# Substitutions in a minibinder against RutC

The target was aminoacrylate peracid reductase RutC from Burkholderiaceae.

Target sequence: MDSEISNLSGACADAAGNVKAIKTGLPESPTQLFEWAVLGNGMLYTAQIPIGPDGAVVAGGIEEQARQVFENLQQTLAAAGASSRDVAQILIYVMDRAWLPAVNAVYRQHFSAPFPNRASVVVAGLAREEMLIEIVAYACPVLQAHERLRA

Starting binder sequence: MLFIIQEDDGVIHIFLKLGNYYVNYYVDAETGESFEAQIISIKSGDSYVIDKEEALKIFPKIPVDLDPEKLSEEELEKLAEEIEEKLKKILSQ

The two are predicted to dock like this:
């Protein structure tokens, strides 16, 4: 069970600091020690795992987990006013090299040229035993809404 | 239903999913007047920005003291239906 330091994640929402949390609509736990996404210095930072609406890792193997993780990314980007076209770099972590073709088939549904920079890495393990894939993405979203209001 | 309301730096931001679209809707918290909407196609990832003139046609005003945690699910559903009805014309372009 993860320890909860919920006031740290919530403090970014109240502070006038350089990093702001994004409310994505993805499932959250009161004990989670991270934000799904933050904006810092014009960049969106996010990590995505293949959880469905109940917060559990989806069944169905790599094909279903890849579909879910990229859908979660798409929702996160949209919450920040961005899309896959704004992704500068994506890091793809998989438990087995043999799964990259299945991951690529889903990836091609979400990205087209000009593609983001990308690295794909085979790892010895991920944070939850059921996970076959995790991704990290960095995106350059448009100006924040308060800047557009005052512009 | 995906429907998030938050306020930051004088802007009320409403983020929701309507059919095959994500919608961001932005409201001046001082006046209650909308000043922008953004529609993102889930299928294509294409993004469309609706300027202030068009945004006011969709949402003329939202109460300036809006508290997202105090809206009932019924109020959220009614708001989402109003948004969807007005956006259908734009989304058909």
């Amino acid at each position: 069970m993860d320890s909860e330091i919920s006031n740290l994640s919530g403090a970014c929402a109240d502070a006038a600091g350089n990093v702001k949390a994004i409310k994505t609509g993805l499932p959250e736990s009161p004990t989670q020690l991270f934000e799904w996404a933050v904006l810092g210095n014009g960049m969106l930072y996010t990590a995505q795992i293949p959880i469905g609406p109940d917060g559990a890792v989806v069944a169905g193997g790599i094909e279903e987990q890849a579909r879910q993780v990229f859908e979660n990314l798409q929702q996160t980007l949209a919450a920040a006013g961005a899309s896959s076209r704004d992704v500068a770099q994506i890091l793809i972590y998989v438990m087995d090299r043999a799964w990259l073709p299945a991951v690529n088939a889903v990836y091609r549904q979400h990205f087209s040229a000009p593609f983001p920079n990308r690295a794909s890495v085979v790892v010895a393990g991920l944070a939850r035993e059921e996970m076959l894939i995790e991704i990290v993405a960095y995106a350059c979203p448009v100006l924040q809404a308060h800047e557009r209001l005052r512009a | 239903m995906l429907f998030i309301i938050q306020e930051d730096d004088g802007v009320i931001h409403i983020f929701l999913k309507l059919g095959n679209y994500y919608v961001n809707y932005y409201v001046d918290a001082e006046t209650g007047e909308s000043f922008e909407a953004q529609i993102i196609s889930i299928k294509s990832g294409d993004s469309y920005v609706i300027d202030k003139e068009e945004a006011l046609k969709i949402f003329p005003k939202i109460p300036v003291d809006l508290d997202p945690e105090k809206l009932s699910e019924e109020e959220l559903e009614k708001l989402a239906e109003e948004i969807e009805e007005k956006l259908k014309k734009i989304l058909s372009q």

Every structure and every effect on binding described here was computed rather than measured.

## Tyrosine 22 to aspartate, glutamine 38 to methionine, serine 41 to histidine

This variant ranked far worse than the starting binder, which remained the incumbent. Binder Tyr22 had rested against the target's helical Gln74, Gln75 and Ala78, while Gln38 hydrogen-bonded to the backbone of target Gly81 and Ser41 grazed Gln74. No reliable complex emerged, perhaps because aspartate lacks the ring's broad surface and methionine cannot donate that bond.

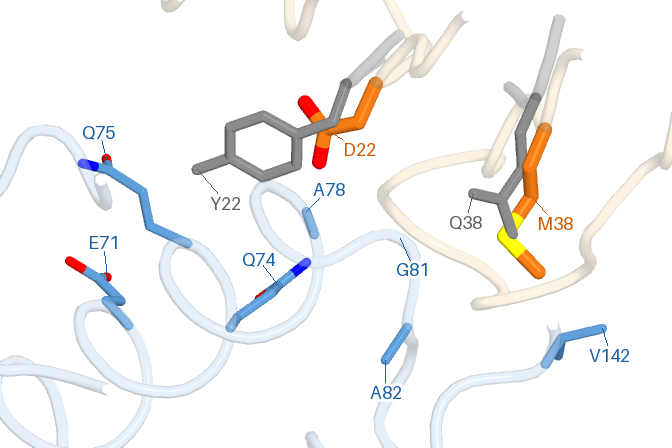
Tyrosine 22 to aspartate and glutamine 38 to methionine near target Gln75, Ala78 and Gly81, with old side chains gray, new ones orange and target residues blue. The close-ups each come from a single predicted structure, whose polar contacts are dashed; the text goes by what most predictions agree on, which may be fewer bonds.

## Tyrosine 22 to glutamine, glutamate 36 to serine, isoleucine 42 to asparagine

These substitutions scored far below the incumbent, leaving the binder's placement uncertain. They removed both the ring at 22 and the charge that paired Glu36 with target Arg148, and either loss could have mattered. Binder Ile42 had bonded to target Gln74 through its backbone, which asparagine could in principle also do.

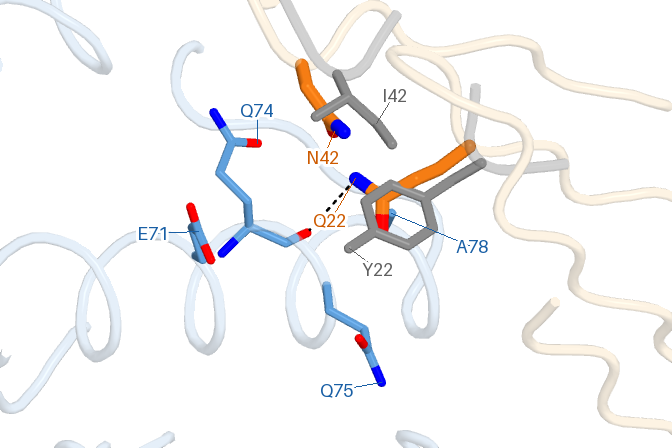
Tyrosine 22 to glutamine and isoleucine 42 to asparagine beside target Gln74, Gln75 and Ala78.

## Isoleucine 5 to valine, aspartate 8 to glutamate, phenylalanine 15 to glutamate

By the score, this variant was inferior to the incumbent. Binder Val5 and Glu8 behaved like their predecessors, but neighboring Asp9 lost its salt bridge to target Lys20. Glu15 kept phenylalanine's contacts with target Ala78 and Ala79 while losing Gln75. A carboxylate probably suits those nonpolar alanines poorly.

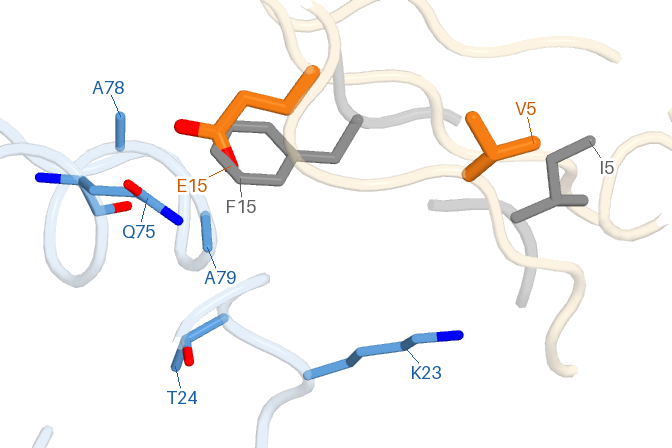
Phenylalanine 15 to glutamate and isoleucine 5 to valine with target Lys23, Gln75, Ala78 and Ala79.

## Isoleucine 4 to valine, isoleucine 40 to glutamine, serine 47 to threonine

The variant ranked better and became the incumbent, carrying all three substitutions forward. Where binder Ile40 had leaned on target Ala78, Gln40 hydrogen-bonded to the backbone of Ala82 in the adjoining loop. Val4 kept target Lys23 but lost Gly25, Thr47 brushed target Ser83, and Gln38 let go of target Gly81. An amide plausibly suits exposed loop backbone, though its contribution was not isolated.

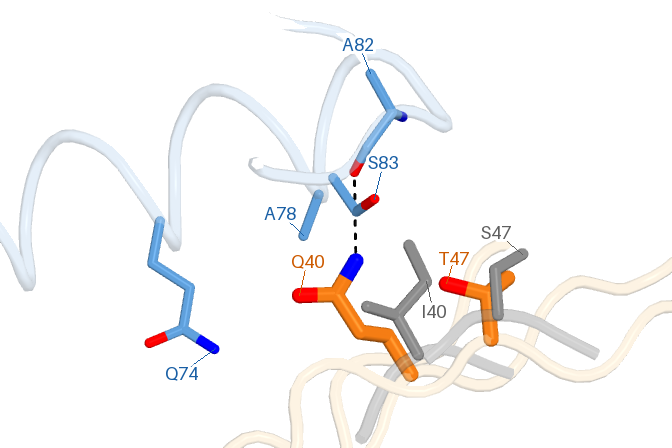
Isoleucine 40 to glutamine and serine 47 to threonine near target Ala78, Ala82 and Ser83.

## Valine 4 to proline, aspartate 9 to glutamate, aspartate 46 to asparagine

This combination scored below the new incumbent. Binder Glu9 preserved the contacts with target Lys20 and His146, but neutral Asn46 gave up the salt bridge to target Arg85. Proline, generally a poor fit in strands, lost valine's contact with target Lys23, and nearby Leu2 came away from target Gly25 and Gln75.

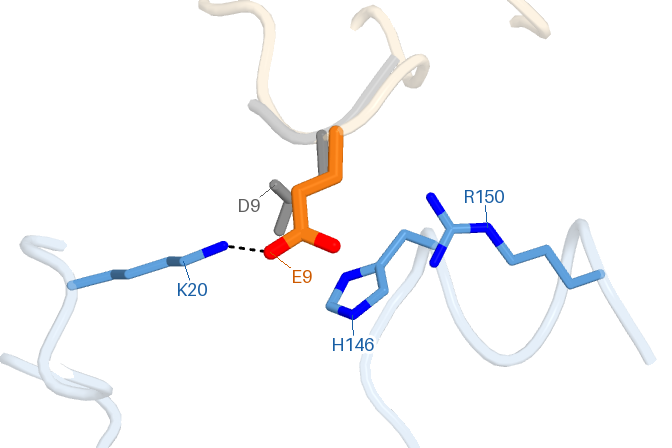
Aspartate 9 to glutamate alongside target Lys20 and His146.

## Leucine 2 to tyrosine, phenylalanine 15 to tyrosine, tyrosine 26 to valine

The result ranked far worse than the incumbent, with no dependable binding arrangement. Binder Leu2 had touched target Gly25 and Gln75, Phe15 had covered the target helix, and Tyr26 had met target Ala145. The new tyrosines may have crowded the helix, while valine offered less reach.

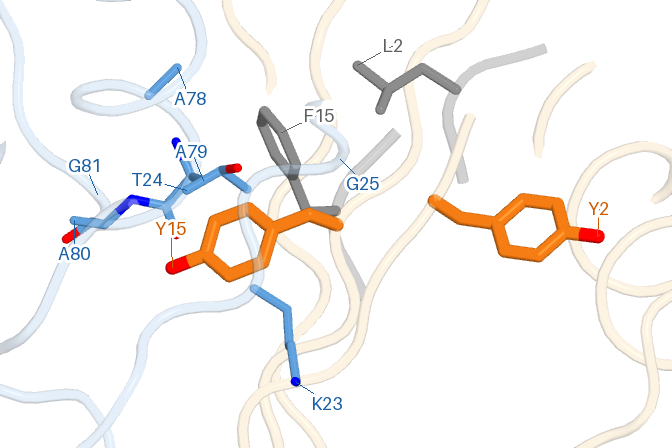
Phenylalanine 15 to tyrosine and leucine 2 to tyrosine, overlaid on the incumbent's pose near target Gly25, Ala78 and Ala79.

## Tyrosine 22 to histidine, aspartate 46 to asparagine, threonine 47 to arginine

Together these ranked worse than the incumbent. Binder His22 retained tyrosine's helix contacts, and Arg47 gained a hydrogen bond to target Gly81's backbone and a salt bridge to target Asp86. However, Asn46 again forfeited the pairing with target Arg85, a loss those gains may not have offset.

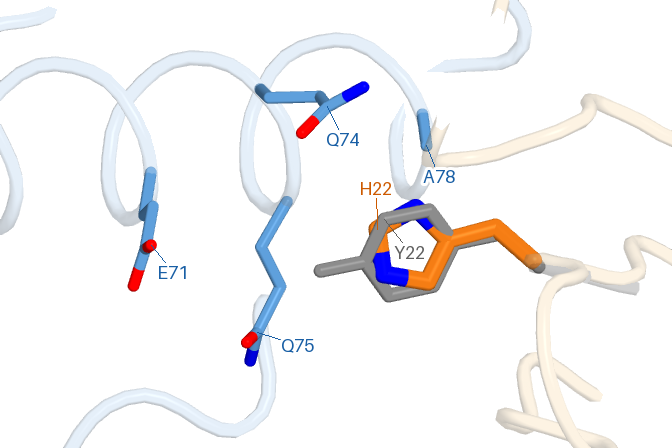
Tyrosine 22 to histidine against target Gln74, Gln75 and Ala78.

## Tyrosine 26 to methionine, glutamine 40 to threonine, glycine 45 to serine

This variant was far inferior by the score and could not be placed reliably. Threonine was probably too short to reproduce binder Gln40's bond to target Ala82, and methionine removed the ring beside target Ala145. Serine added a side chain where Gly45's backbone had bonded to target Arg85.

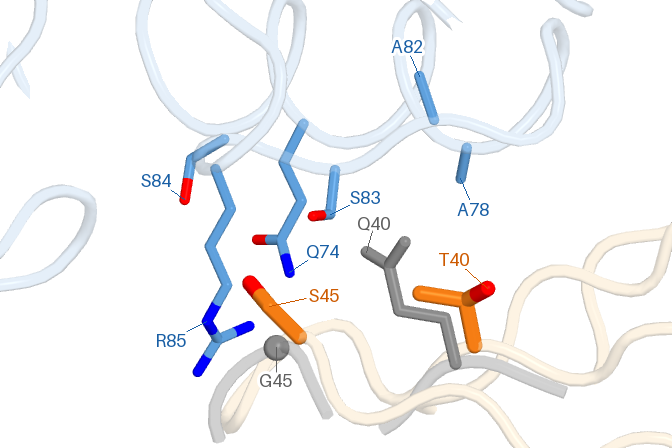
Glycine 45 to serine and glutamine 40 to threonine, superimposed on the incumbent's pose by target Ala82, Ser83 and Arg85.

## Glutamine 6 to histidine, tyrosine 22 to phenylalanine, glutamate 36 to isoleucine

These substitutions scored above the incumbent, and all three were carried forward. Binder Phe22 kept the helix contacts, suggesting that tyrosine's hydroxyl was dispensable. Ile36 gave up the salt bridge but still lay against target Arg148 and also reached Leu143, a natural partner for a nonpolar side chain. His6 stayed against target Lys23 without glutamine's hydrogen bond.

Elsewhere, binder Asp8, Tyr26 and Gln38 gained contacts with target His146, Leu143 and Gly81, respectively, while Val11 lost target Ala145 and Leu149. No single substitution could be credited.

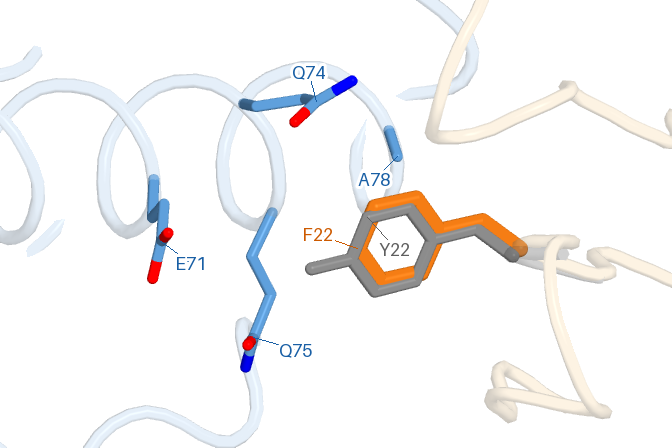
Tyrosine 22 to phenylalanine beside target Gln74, Gln75 and Ala78.

## Valine 4 to tyrosine, phenylalanine 22 to glutamine, glycine 45 to leucine

Against the updated incumbent, this variant ranked far worse and yielded no trustworthy complex. Glutamine again took away the binder ring facing target Gln74, Gln75 and Ala78. Added bulk at position 4, beside target Lys23, and at 45, beside target Arg85, may have compounded that loss.

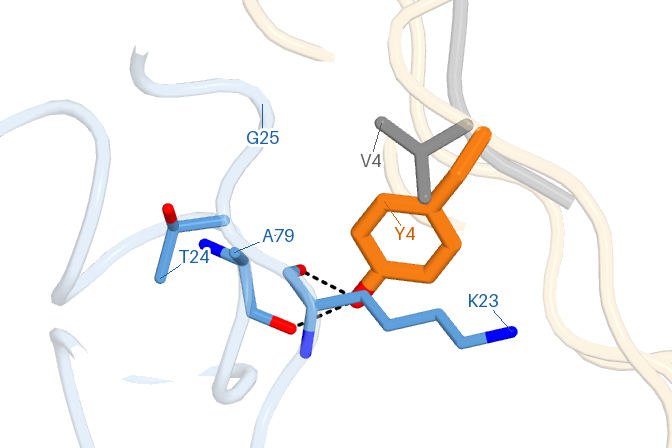
Valine 4 to tyrosine near target Lys23, Thr24 and Gly25.

## Phenylalanine 15 to methionine, phenylalanine 35 to methionine, isoleucine 42 to glutamate

The variant scored far below the incumbent. Binder Met15 held target Ala78 and Ala79 but lost Gln75, while Met35 held target Leu149 but lost Ala145 and Arg148. Glu42 preserved the backbone bond to target Gln74 and added packing there. Flexible methionines apparently could not replace flat rings across these helices.

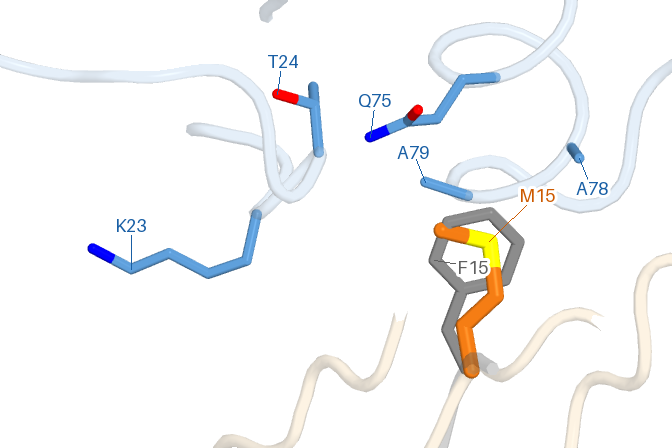
Phenylalanine 15 to methionine with target Gln75, Ala78 and Ala79.

## Aspartate 9 to threonine, asparagine 24 to glutamate, isoleucine 36 to tryptophan

By the score this set was far inferior, and its position on the target was unresolved. Threonine removed the charge pairing binder Asp9 with target Lys20, and glutamate could not donate a hydrogen bond to target Ala78's backbone as Asn24 could. Tryptophan may also have been too large beside target Leu143 and Arg148.

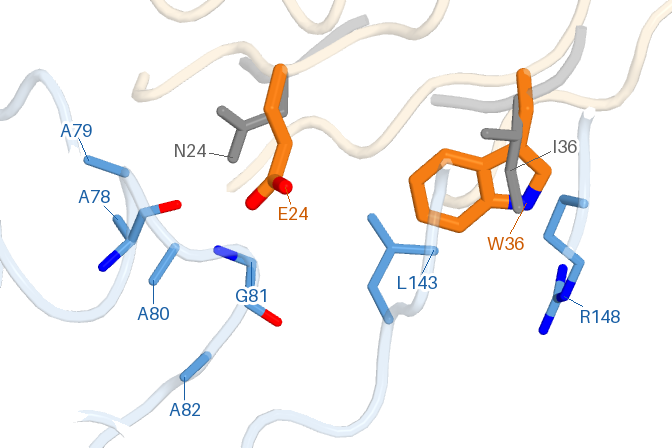
Isoleucine 36 to tryptophan and asparagine 24 to glutamate, laid over the incumbent's pose near target Ala78, Leu143 and Arg148.

## Phenylalanine 22 to lysine, aspartate 28 to alanine, serine 41 to leucine

This variant ranked far worse than the incumbent. Like every variant without a ring at binder position 22, it lacked a convincing docked structure, pointing to lost helix packing as a likely cause. Alanine also shortened the side chain that had met target Leu149, whereas Ser41 had no consistent contact to lose.

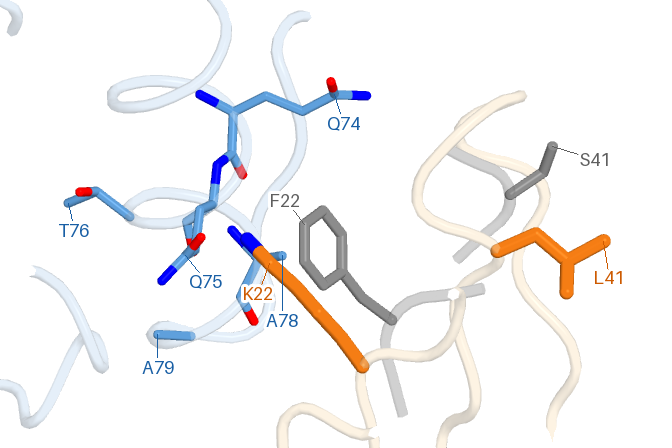
Phenylalanine 22 to lysine and serine 41 to leucine, overlaid on the incumbent's pose by target Gln74, Gln75 and Ala78.

## Leucine 2 to tyrosine, phenylalanine 15 to tyrosine, aspartate 28 to proline

These changes scored far below the incumbent, and the paired tyrosines again coincided with an uncertain placement. A hydroxyl on binder residue 15 may fit poorly against target Ala78 and Ala79, although it was never tested apart from Tyr2. Proline could also have distorted the strand where Asp28 had touched target Leu149.

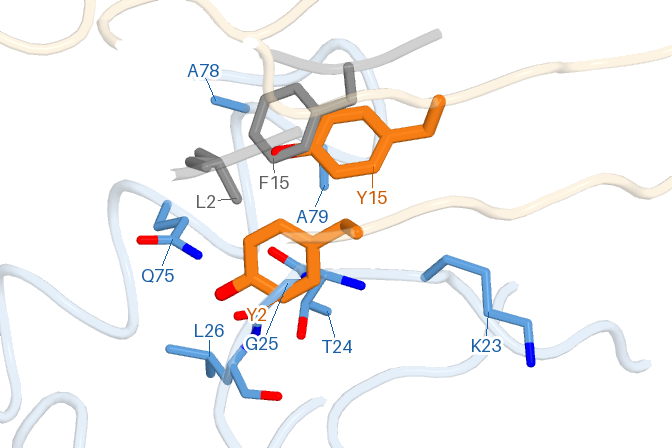
Phenylalanine 15 to tyrosine and leucine 2 to tyrosine, superimposed on the incumbent's pose beside target Gly25, Gln75 and Ala79.

## Tyrosine 26 to phenylalanine, phenylalanine 35 to methionine, glycine 45 to tyrosine

The combination ranked worse than the incumbent. Binder Tyr45 exchanged glycine's backbone bond to target Arg85 for contacts with Gln74, Ser83, Ser84 and His110, so bulk could fit there. Phe26 kept target Ala145 but traded Leu143 for His146, and Met35 again retained only target Leu149. Thinner coverage of the target's final helix may have outweighed the gains.

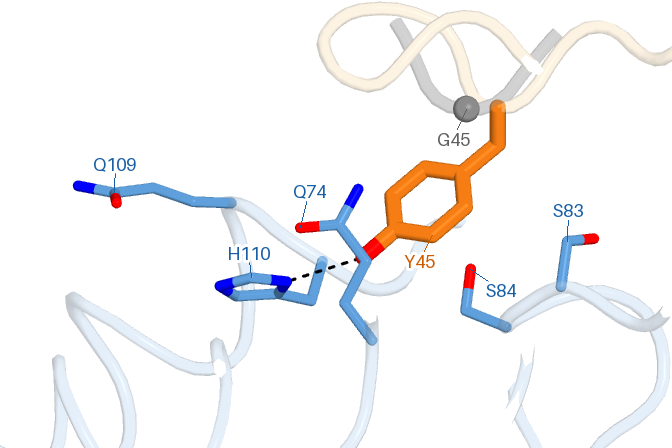
Glycine 45 to tyrosine among target Gln74, Ser83, Ser84 and His110.

## Valine 4 to phenylalanine, asparagine 24 to histidine, isoleucine 36 to phenylalanine

This variant was inferior by the score. Binder Phe4 extended from target Lys23 to Thr24 and Gly25, and His24 bonded to the backbone of target Ala79 as well as Ala78. Phe36 swapped target Leu143 for Ala145, Tyr26 lost both, and Asp8 lost its backbone bond to target His146. These mixed changes did not clearly explain the result.

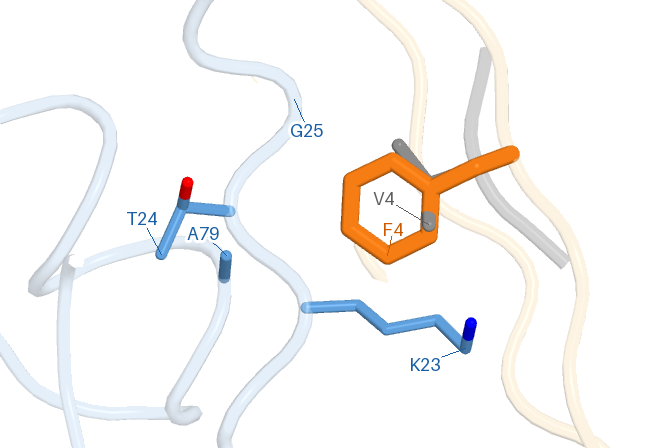
Valine 4 to phenylalanine alongside target Lys23, Thr24 and Gly25.

## Aspartate 8 to methionine, phenylalanine 35 to tryptophan, isoleucine 42 to methionine

The variant scored far below the incumbent, and the binder shifted on the target. Met8 lay against target Lys20, Ile22 and Leu39, without aspartate's salt bridge to Lys20 or backbone bond to His146. Trp35 only skimmed target Glu147, and Met42 lost the backbone bond to target Gln74. Much of the contact with the target's final helix disappeared, which probably contributed.

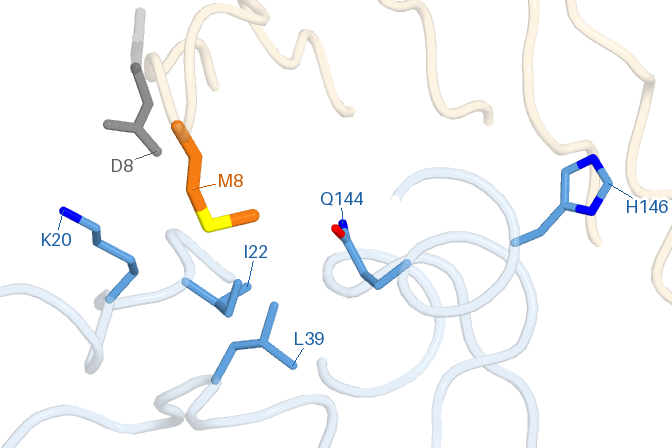
Aspartate 8 to methionine near target Lys20, Ile22, Leu39 and His146.

## The final design and what the predictions favor

The best design ranked far better than the start and had a confidently predicted interface. It combined isoleucine 4 to valine, glutamine 6 to histidine, tyrosine 22 to phenylalanine, glutamate 36 to isoleucine, isoleucine 40 to glutamine and serine 47 to threonine.

Final binder sequence: MLFVIHEDDGVIHIFLKLGNYFVNYYVDAETGESFIAQIQSIKSGDTYVIDKEEALKIFPKIPVDLDPEKLSEEELEKLAEEIEEKLKKILSQ

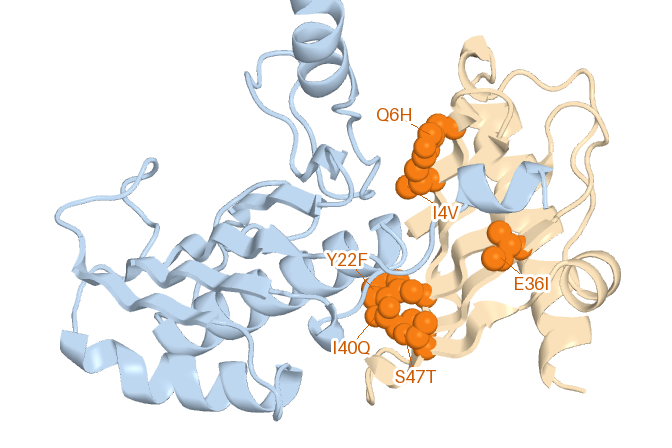
The final complex, with the target pale blue, the binder pale orange and side chains that differ from the start as orange spheres.

Because substitutions came in groups, preferences at single positions are inferences. The predictions favor aromatic rings over the target's helices: phenylalanine at binder positions 15 and 22 against the stretch from Gln74 to Ala79, with binder Tyr26, Phe35 and a medium-sized nonpolar residue at 36 against the stretch from Leu143 to Leu149.

Around those rings, they favor amides at binder positions 24, 38 and 40 to bond with the backbone of target Ala78, Gly81 and Ala82. They also favor acids at 8 and 9 for target Lys20 and at 46 for target Arg85, with valine at 4 and glycine at 45.

They argue against removing the ring at 22, replacing Phe15 or Phe35 even with similar residues, neutralizing those acids, putting proline in the strands, or adding bulk that gains new contacts at the expense of established ones.